The surface this nanobody covers is an arginine-rich helix, a neighbouring lysine-bearing strand and the loop between them, on a ubiquitin-like domain-containing protein from Phaeomonas parva. All structures and outcomes here are computed predictions, untested by experiment.

Target: MMAPSAGGAAGTTLANEMLDVALVPVAVSSSSLEPVKKKLPANLPVIRLKQMARRLFGIEVDQMVLSFRVDKASISEQLDDDDQTLRYFGVSDGGEIFVNEKE

Starting nanobody: QVQLQESGGGLVQPGGSLRLSCAASGDNFSKYDMGWYRQAPGHQRELVAVKESDGSTSYTESVKGRFTISRDNARKMVYLQMNSLKPEDTAVYYCNAIDWGDLTSNEGVDDYWGQGTQVTVSS

A model of the two together, with the target as the first chain:
Amino acid sequence: MMAPSAGGAAGTTLANEMLDVALVPVAVSSSSLEPVKKKLPANLPVIRLKQMARRLFGIEVDQMVLSFRVDKASISEQLDDDDQTLRYFGVSDGGEIFVNEKE
Amino acid sequence: QVQLQESGGGLVQPGGSLRLSCAASGDNFSKYDMGWYRQAPGHQRELVAVKESDGSTSYTESVKGRFTISRDNARKMVYLQMNSLKPEDTAVYYCNAIDWGDLTSNEGVDDYWGQGTQVTVSS
């Protein structure tokens, strides 16, 4: 690493950034499930979150749609690239990640 | 607690193969979701492959069909077999383990990293 950000994160993001997020299942065909709060690394790839959410909410990865909203006044954005991180999509501390099932 | 130590990196010609190993120390290895990441000079660290505790696998698109992740819970080992190597695969490769803890609790995840092993693909 020859860039001024030794270790890659010093100039743009903090190393080891953890995000308090709520994982909010949206009822589709199952009984109402409760939101789950987790502290997640900002550099967590979407696919890893989907795998954890599959075990938590029972929605298969290929049937799962994740979207993010900072607050209720914000427009939600789909996390539609499994290889990208929560940080890439702008997932922020205190935000909500909605866990939906495709029809 | 787990500590991770990578090995098996080195210099290889394009088209060649390498096998990376990651040795884990500590208890409860079978519960961790394991992954390999890489970081090339001037780039952010990126996911390469994941081997979940339940046996699921995934790969970044650029390595599909060339790289294979595997794990051996008895030996507490994770492997990355890299075939058909290209200069673009040149990077420091890192082993990673995630302990999600109790999935229903408001706890932080534990995220463990090795120190990395250099892979250089060059003629």

Numbering runs sequentially along each chain, not by an antibody scheme. Swapped residues always belong to the binder, and the residues they contact belong to the target. Each design is made from and compared with the reference, the best design so far, initially the starting nanobody.

In CDR3, Glu107 grazes target Lys38 and Lys39, and Asp111 grazes Pro41 and Asn43. What do Glu107Asp and Asp111Gly do to the predicted strength of the complex? They weaken it. The binder shifts and neither new residue keeps a steady contact, suggesting that even glancing contacts help position this loop.

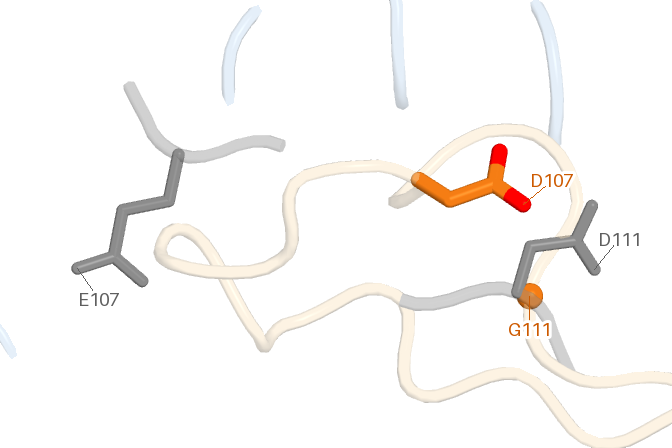
Glu107Asp and Asp111Gly, with the old binder laid onto the new pose: old side chains are gray, new ones orange and target residues blue, though none is close enough to appear here. In every panel, a dashed line is a polar contact in that particular model; only those that persist from model to model count as bonds in the text.

Asp33 in CDR1 has a backbone hydrogen bond with target Arg48 and a salt bridge to Arg55, while Ile98 in CDR3 rests against Arg48. Judge the Asp33Glu, Ile98Gly variant: does predicted binding drop? Yes, sharply, and the binder cannot be placed reliably. Glutamate keeps the charge but may overreach, and glycine removes a surface for the arginine to lean on.

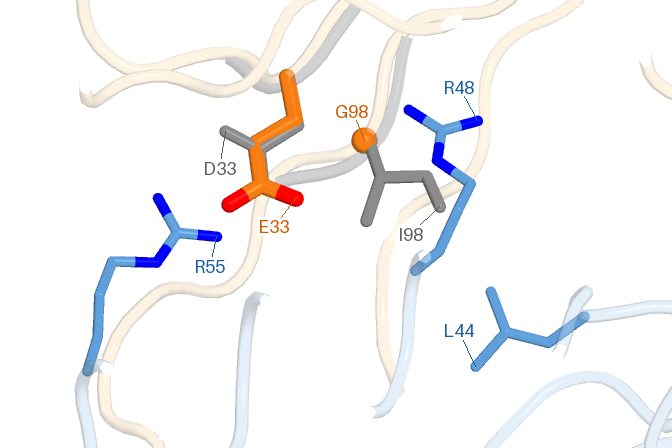
Asp33Glu and Ile98Gly, laid onto the earlier pose, with target Leu44, Arg48 and Arg55.

Ser53 in CDR2 hydrogen-bonds to target Arg55, and Leu103 in CDR3 lies against Met52 and Arg55. Are Ser53Phe and Leu103Tyr a predicted gain in affinity? No, they reduce it. Tyr103 keeps the leucine's contacts, reaches Leu56 and hydrogen-bonds to Arg55, while Phe53 merely leans on Arg55. Losing the serine's hydroxyl may be the cost.

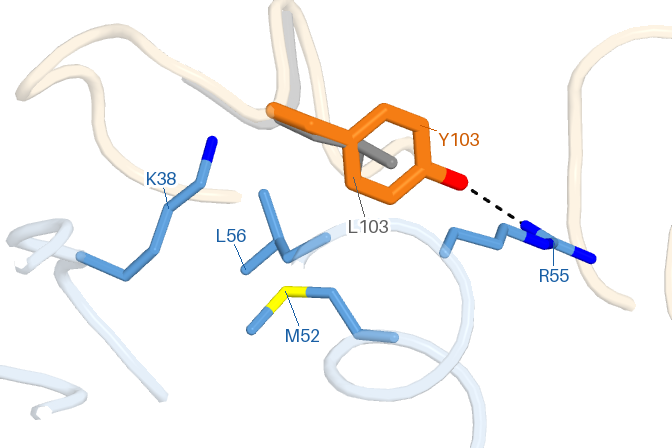
Leu103Tyr with target Lys38, Met52, Arg55 and Leu56.

Asn106 touches target Lys37, while Val109 pairs backbone to backbone with Lys39 and covers Pro41. Can you tell me if Asn106Pro and Val109Ala compromise predicted binding? Yes, they do. The binder adopts a different pose, with both residues off the strand and only skimming the helix region. Proline may bend CDR3 away from its backbone pairing.

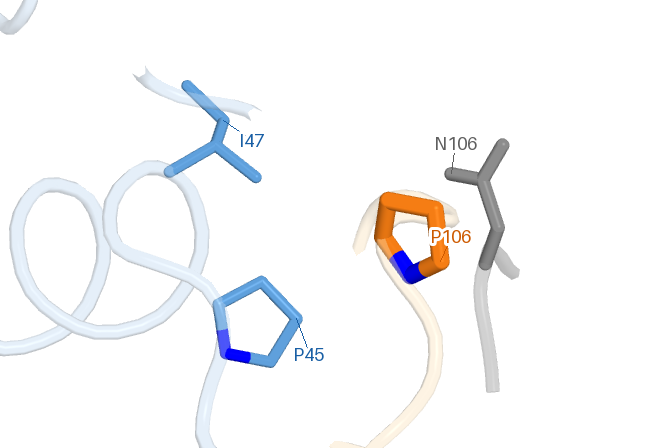
Asn106Pro, with the old binder laid onto the new pose, beside target Pro45 and Ile47.

Ser56 in CDR2 brushes target Arg54, and Asn106 touches Lys37. What do Ser56Pro and Asn106Gln do to the modelled strength of the complex? They strengthen it, and this design becomes the reference. Pro56 nestles against Gln51 and hydrogen-bonds to it through the backbone, while Gln106 keeps Lys37. Binder Asp54 gains a salt bridge to Arg55 and binder Ser58 meets Ile47, although Leu103 leaves Met52. A closer fit of CDR2 to the helix may explain the gain.

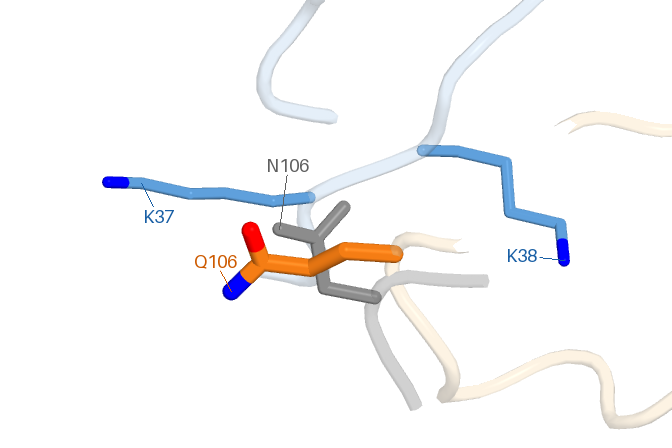
Asn106Gln with target Lys37 and Lys38.

Asp33 holds target Arg48 and Arg55, Asp54 forms salt bridges to Arg54 and Arg55, and Ser105 has a backbone hydrogen bond with Lys38. Judge the Asp33Glu, Asp54Glu, Ser105Pro variant: does computed binding drop? Yes, steeply, and no trustworthy pose emerges. Both acids keep their charge, so reach may matter, though proline could equally disturb CDR3.

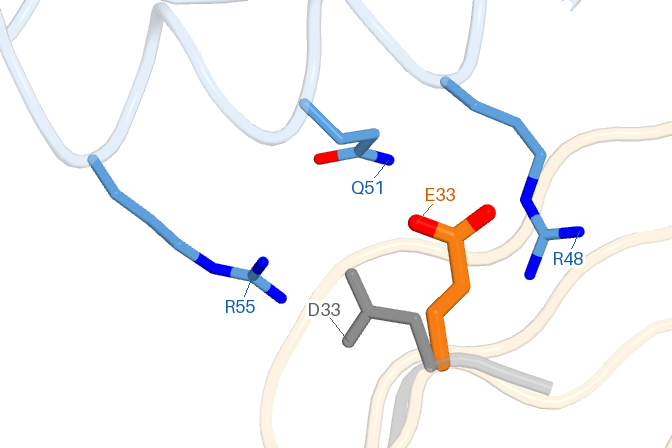
Asp33Glu, laid onto the earlier pose, with target Arg48, Gln51 and Arg55.

Asp102 and Ser105 both have backbone hydrogen bonds with target Lys38, while Asp111 has no steady partner. Are Asp102Gln, Ser105Trp and Asp111Ile expected to raise affinity? No, they reduce it greatly, leaving the binder's position uncertain. Removing acids near a basic surface, or crowding the loop with tryptophan, could be responsible.

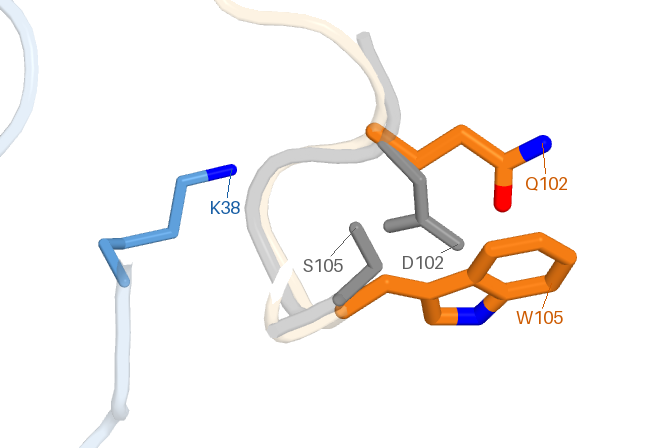
Ser105Trp and Asp102Gln with target Lys38.

Val50 in CDR2 rests against target Arg48, and Val109 pairs with the Lys39 backbone and covers Pro41. Can you tell me if Val50Thr and Val109Ala compromise predicted binding? They don't; they strengthen it, giving a new reference. Threonine, similar to valine in shape, keeps Arg48 and adds a hydrogen bond to Gln51, a plausible source of the gain. Ala109 retains the valine's contacts, which makes Pro106 the likelier cause of the earlier change of pose. Binder Leu47 takes up Arg48 as Trp100 releases it, and Leu103 regains Met52.

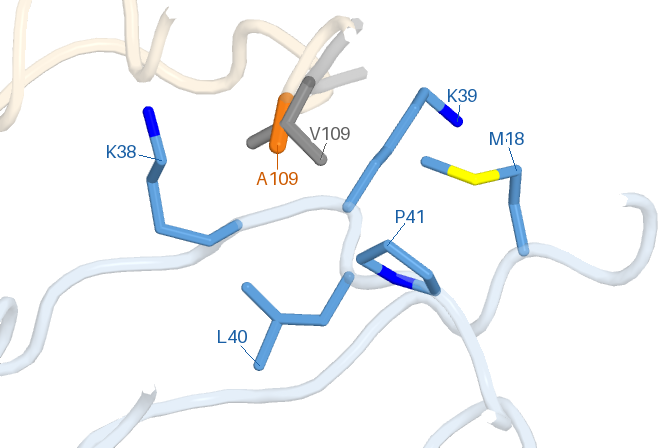
Val109Ala with target Met18, Lys38, Lys39, Leu40 and Pro41.

Pro56 now only brushes target Arg54, and Gly108 skims Met18 and Lys39. What do Pro56Ser and Gly108Pro do to the predicted strength of the complex? They weaken it greatly. The binder lands in another pose, where neither residue has a steady partner. The light contacts lost do not explain so large a fall.

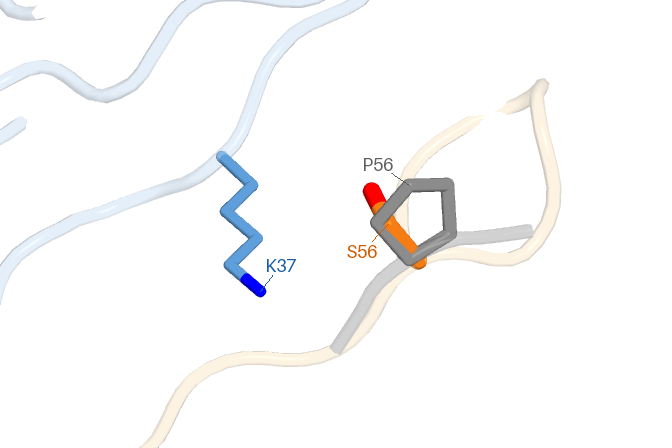
Pro56Ser, with the old binder laid onto the new pose, beside target Lys37.

Thr57 grazes target Gln51, and Asn96, at the base of CDR3, hydrogen-bonds to Arg48. Judge the Thr57His, Asn96Tyr variant: does modelled binding drop? Yes, severely, with no dependable placement of the binder. A tyrosine ring may crowd the space Arg48 occupies, though the histidine could also contribute.

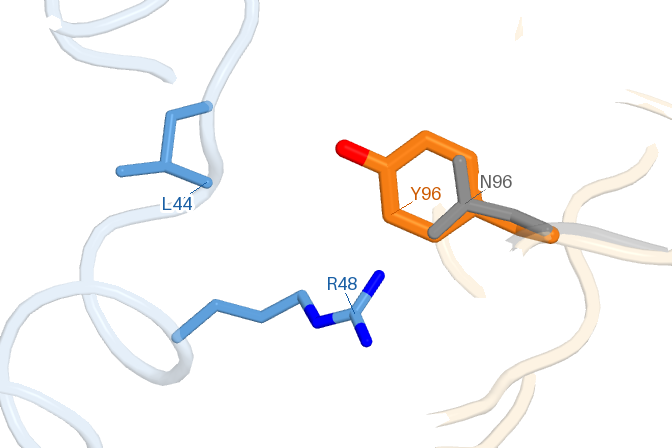
Asn96Tyr, laid onto the earlier pose, with target Leu44 and Arg48.

Asn96 still bonds to target Arg48, and Gly108 skims Met18 and Lys39. Are Asn96Met and Gly108Trp a predicted gain in affinity? No, they cut it sharply. The binder shifts, so that Met96 just reaches Arg55 and Trp108 lies against Arg48 and Gln51. Binder Asp33 loses its bond with Arg48, and framework Tyr37 and Leu47 leave Pro45. Both replacements of Asn96 accompany large losses, suggesting that Arg48 favors a small polar partner here.

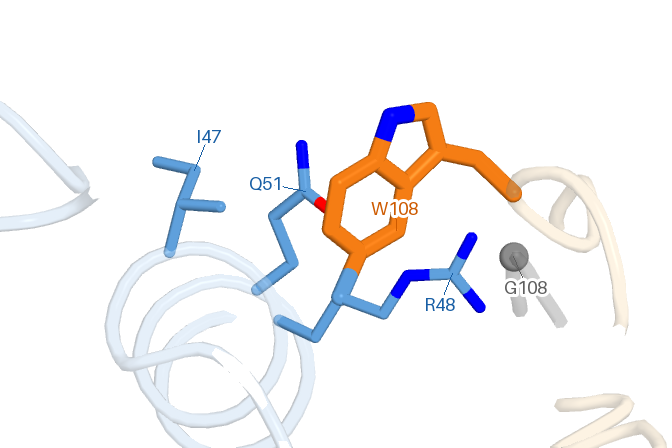
Gly108Trp, with the old binder laid onto the new pose, beside target Ile47, Arg48 and Gln51.

Trp100 has a backbone hydrogen bond with target Lys38 and sits against Leu40, Leu44 and Met52; Gln106 touches Lys37, and Gly108 skims Met18 and Lys39. Can you tell me if Trp100Phe, Gln106Asn and Gly108Pro compromise predicted binding? No, it is about the same, and the reference stays. Phe100 keeps the tryptophan's contacts, so a smaller aromatic ring seems sufficient. Pro108 settles against Lys39, while Asn106 loosens and binder Leu47 and Glu52 lose Arg48.

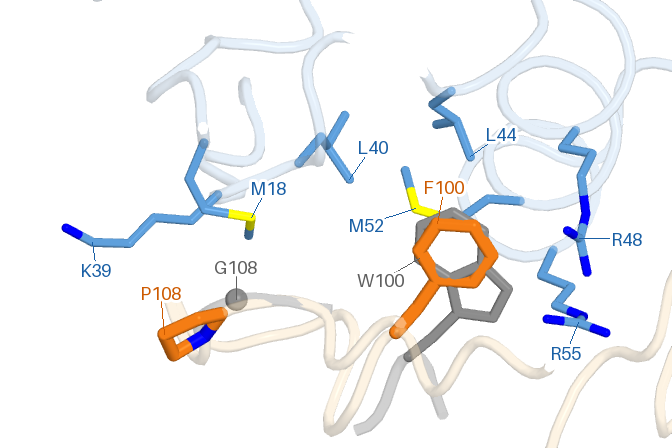
Trp100Phe and Gly108Pro with target Met18, Lys39, Leu40, Leu44, Arg48, Met52 and Arg55.

Asp33 holds target Arg48 and Arg55, while Ser105 now only grazes Lys37 and Lys38. What do Asp33Tyr and Ser105Thr do to the computed strength of the complex? They weaken it drastically, and no pose is convincing. Tyrosine is bulky and cannot form the salt bridge, making it the likelier cause, although every design that changes Ser105 also fares badly.

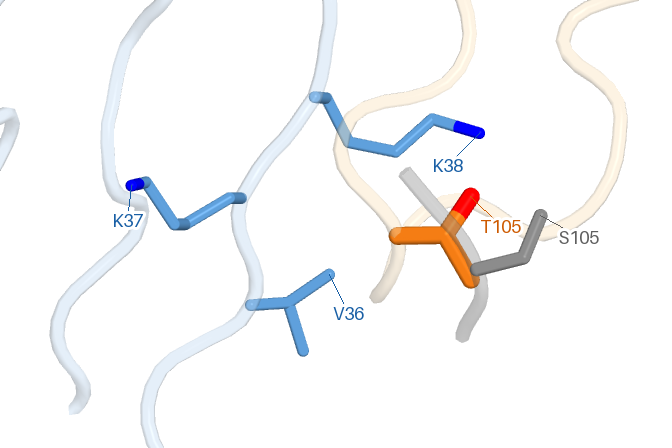
Ser105Thr, laid onto the earlier pose, with target Val36, Lys37 and Lys38.

Thr50 rests against target Arg48 and hydrogen-bonds to Gln51, while Ala109 pairs with the Lys39 backbone and covers Pro41. Judge the Thr50Val, Ala109Ile variant: does predicted binding drop? Yes, it drops. The contacts with Arg48 and Pro41 survive, but both hydrogen bonds go, which probably accounts for the loss. Valine has no hydroxyl, and the larger isoleucine may push the backbones apart.

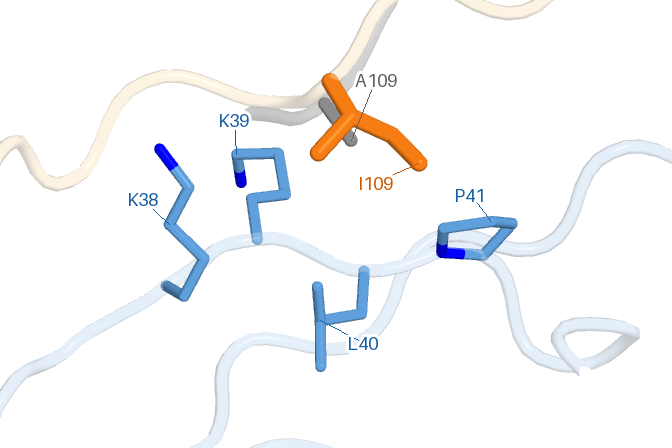
Ala109Ile with target Lys38, Lys39, Leu40 and Pro41.

Pro56 brushes target Arg54, Gly108 skims Met18 and Lys39, and Asp111 has no steady partner. Are Pro56Ser, Gly108Pro and Asp111Met expected to raise affinity? Yes, it improves, and this design becomes the reference. Ser56 hydrogen-bonds to Arg54, Pro108 lies against Lys39, and Met111 spreads over Asn43, Leu44 and Pro45. The binder shifts: its Gln44 bonds to Gln84, its Leu47 trades Pro45 and Arg48 for Ile47, and its Tyr37 releases Arg48.

The first two swaps alone did far worse on the same reference, so Asp111Met makes the difference in this combination. Its flexible, nonpolar side chain probably anchors CDR3 on a largely nonpolar patch that aspartate leaves unused.

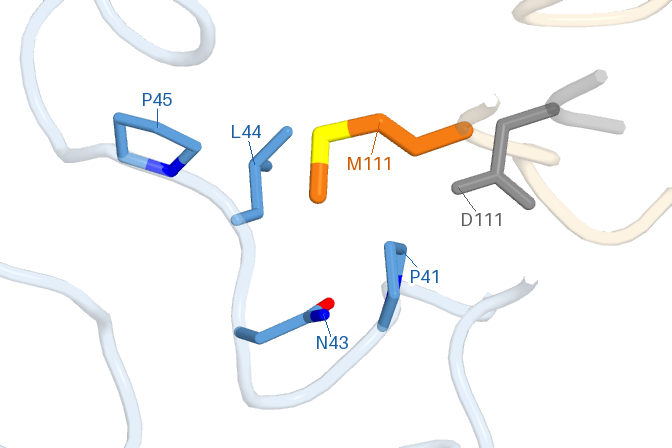
Asp111Met with target Pro41, Asn43, Leu44 and Pro45.

Gly35 in CDR1 grazes target Arg48, while Thr50 touches Arg48 and hydrogen-bonds to Gln51. Can you tell me if Gly35Asp and Thr50Leu compromise modelled binding? Yes, severely. Asp35 and binder Asp33 both form salt bridges to Arg48, and Leu50 touches Ile47, Arg48 and Gln51. Yet the hydrogen bond to Gln51 is gone, as are Asp33's backbone bond with Arg48 and binder Ser53's bond to Arg55. The added bulk and charge seem to disrupt a well-fitted network.

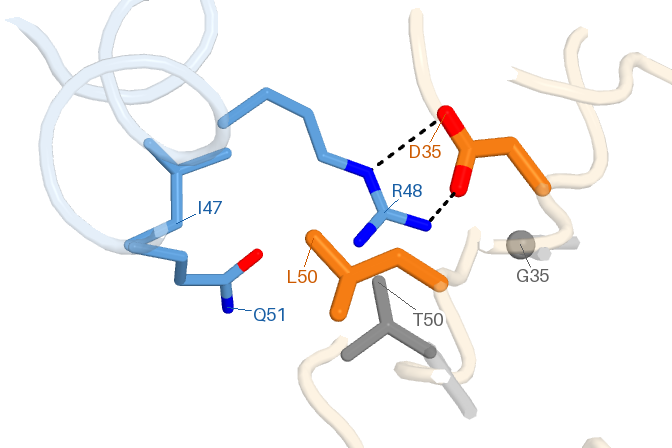
Thr50Leu and Gly35Asp with target Ile47, Arg48 and Gln51.

Thr50 engages target Arg48 and Gln51, while Trp100 bonds with Lys38 and covers Leu40, Leu44, Arg48 and Met52. What do Thr50Gln and Trp100Val do to the predicted strength of the complex? They weaken it greatly. Val100 keeps only the backbone bond and Met52, and Gln50 touches Gln51 without hydrogen-bonding. Binder Glu52 and Ser56 also lose Arg54. Unlike phenylalanine, valine is probably too small to span the hydrophobic patch.

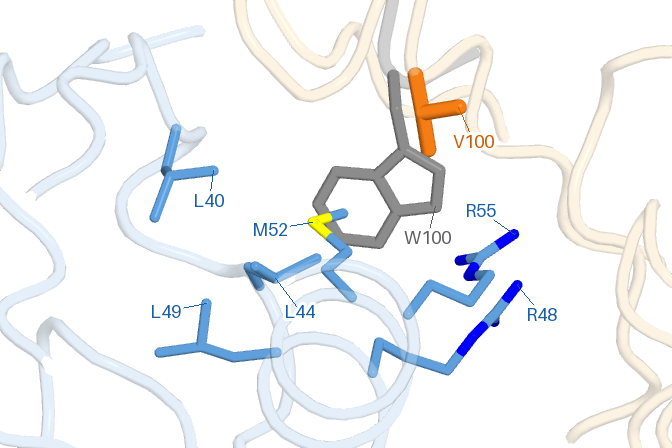
Trp100Val with target Leu40, Leu44, Arg48, Leu49, Met52 and Arg55.

Met34 and Gly35 graze target Arg48, and Asp54 forms a salt bridge to Arg54. Judge the Met34Ile, Gly35Asp, Asp54Gly variant: does computed binding drop? Yes, it drops. Ile34 stays peripheral and Gly54 has no steady contact. Asp35 again pairs with Arg48, and again binder Asp33 exchanges its backbone bond for a salt bridge. More charge at Arg48 apparently does not repay the lost interactions.

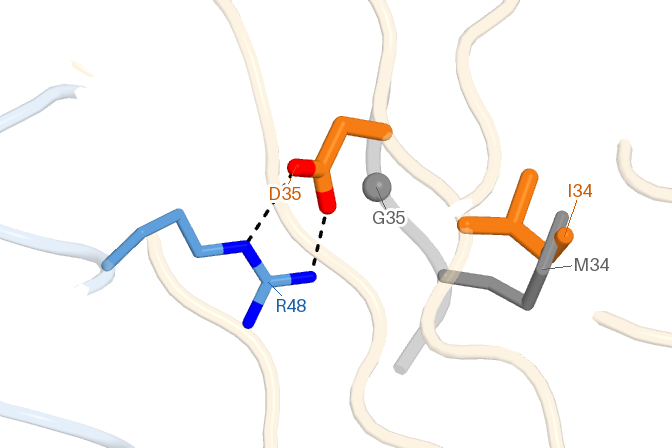
Gly35Asp and Met34Ile with target Arg48.

Ser56 hydrogen-bonds to target Arg54, and Leu103 lies against Met52 and Leu56. Are Ser56Thr and Leu103Tyr a predicted gain in affinity? No, it is essentially unchanged. Tyr103 keeps the leucine's contacts, Thr56 only brushes Arg54, and binder Asp102 loses its bond with Lys38. Tyrosine seems tolerated, which points toward Ser53Phe in the earlier loss, though the reference has since changed.

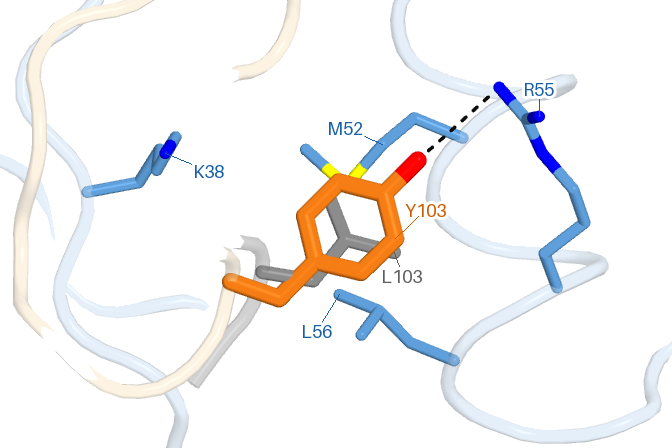
Leu103Tyr with target Lys38, Met52, Arg55 and Leu56.

The best design overall is therefore the reference that introduced Met111. It differs from the start by Val50Thr, Asn106Gln, Gly108Pro, Val109Ala and Asp111Met, with position 56 back to serine. It is predicted to bind far better, with a confidently modelled interface.

Final nanobody: QVQLQESGGGLVQPGGSLRLSCAASGDNFSKYDMGWYRQAPGHQRELVATKESDGSTSYTESVKGRFTISRDNARKMVYLQMNSLKPEDTAVYYCNAIDWGDLTSQEPADMYWGQGTQVTVSS

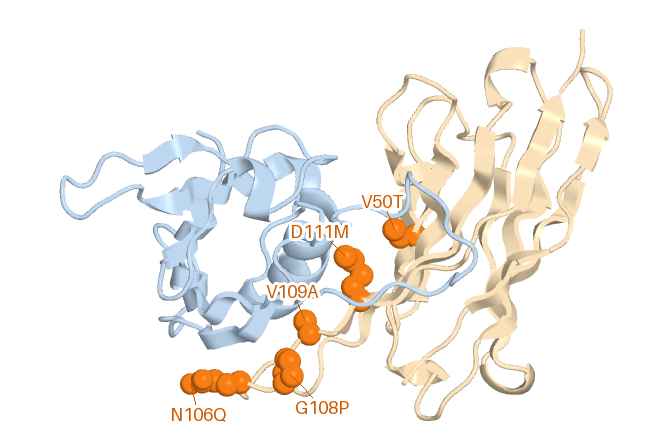
The whole final complex, with the target pale blue, the binder pale orange and side chains that differ from the start as orange spheres.

Against the target's helix, the predictions favor short polar and acidic side chains. Binder Asp33, Asn96 and Ile98 surround Arg48, Thr50 hydrogen-bonds to Gln51, and binder Glu52, Ser53 and Asp54 engage Arg54 and Arg55. On the nonpolar patches they favor an aromatic ring at binder position 100 over Leu40, Leu44 and Met52, leucine or tyrosine at 103, and methionine at 111 against Asn43, Leu44 and Pro45. Along the target's strand, they favor CDR3 backbone bonds with Lys38 and Lys39, with a small residue at binder position 109.

Most swaps are tested only in combination, so the cautions are tentative. The predictions argue against replacing binder Asp33, Asn96 or Ser105, adding an acid at 35, losing the hydroxyl at 50 or 53, shrinking 100 to valine, or putting proline at 106.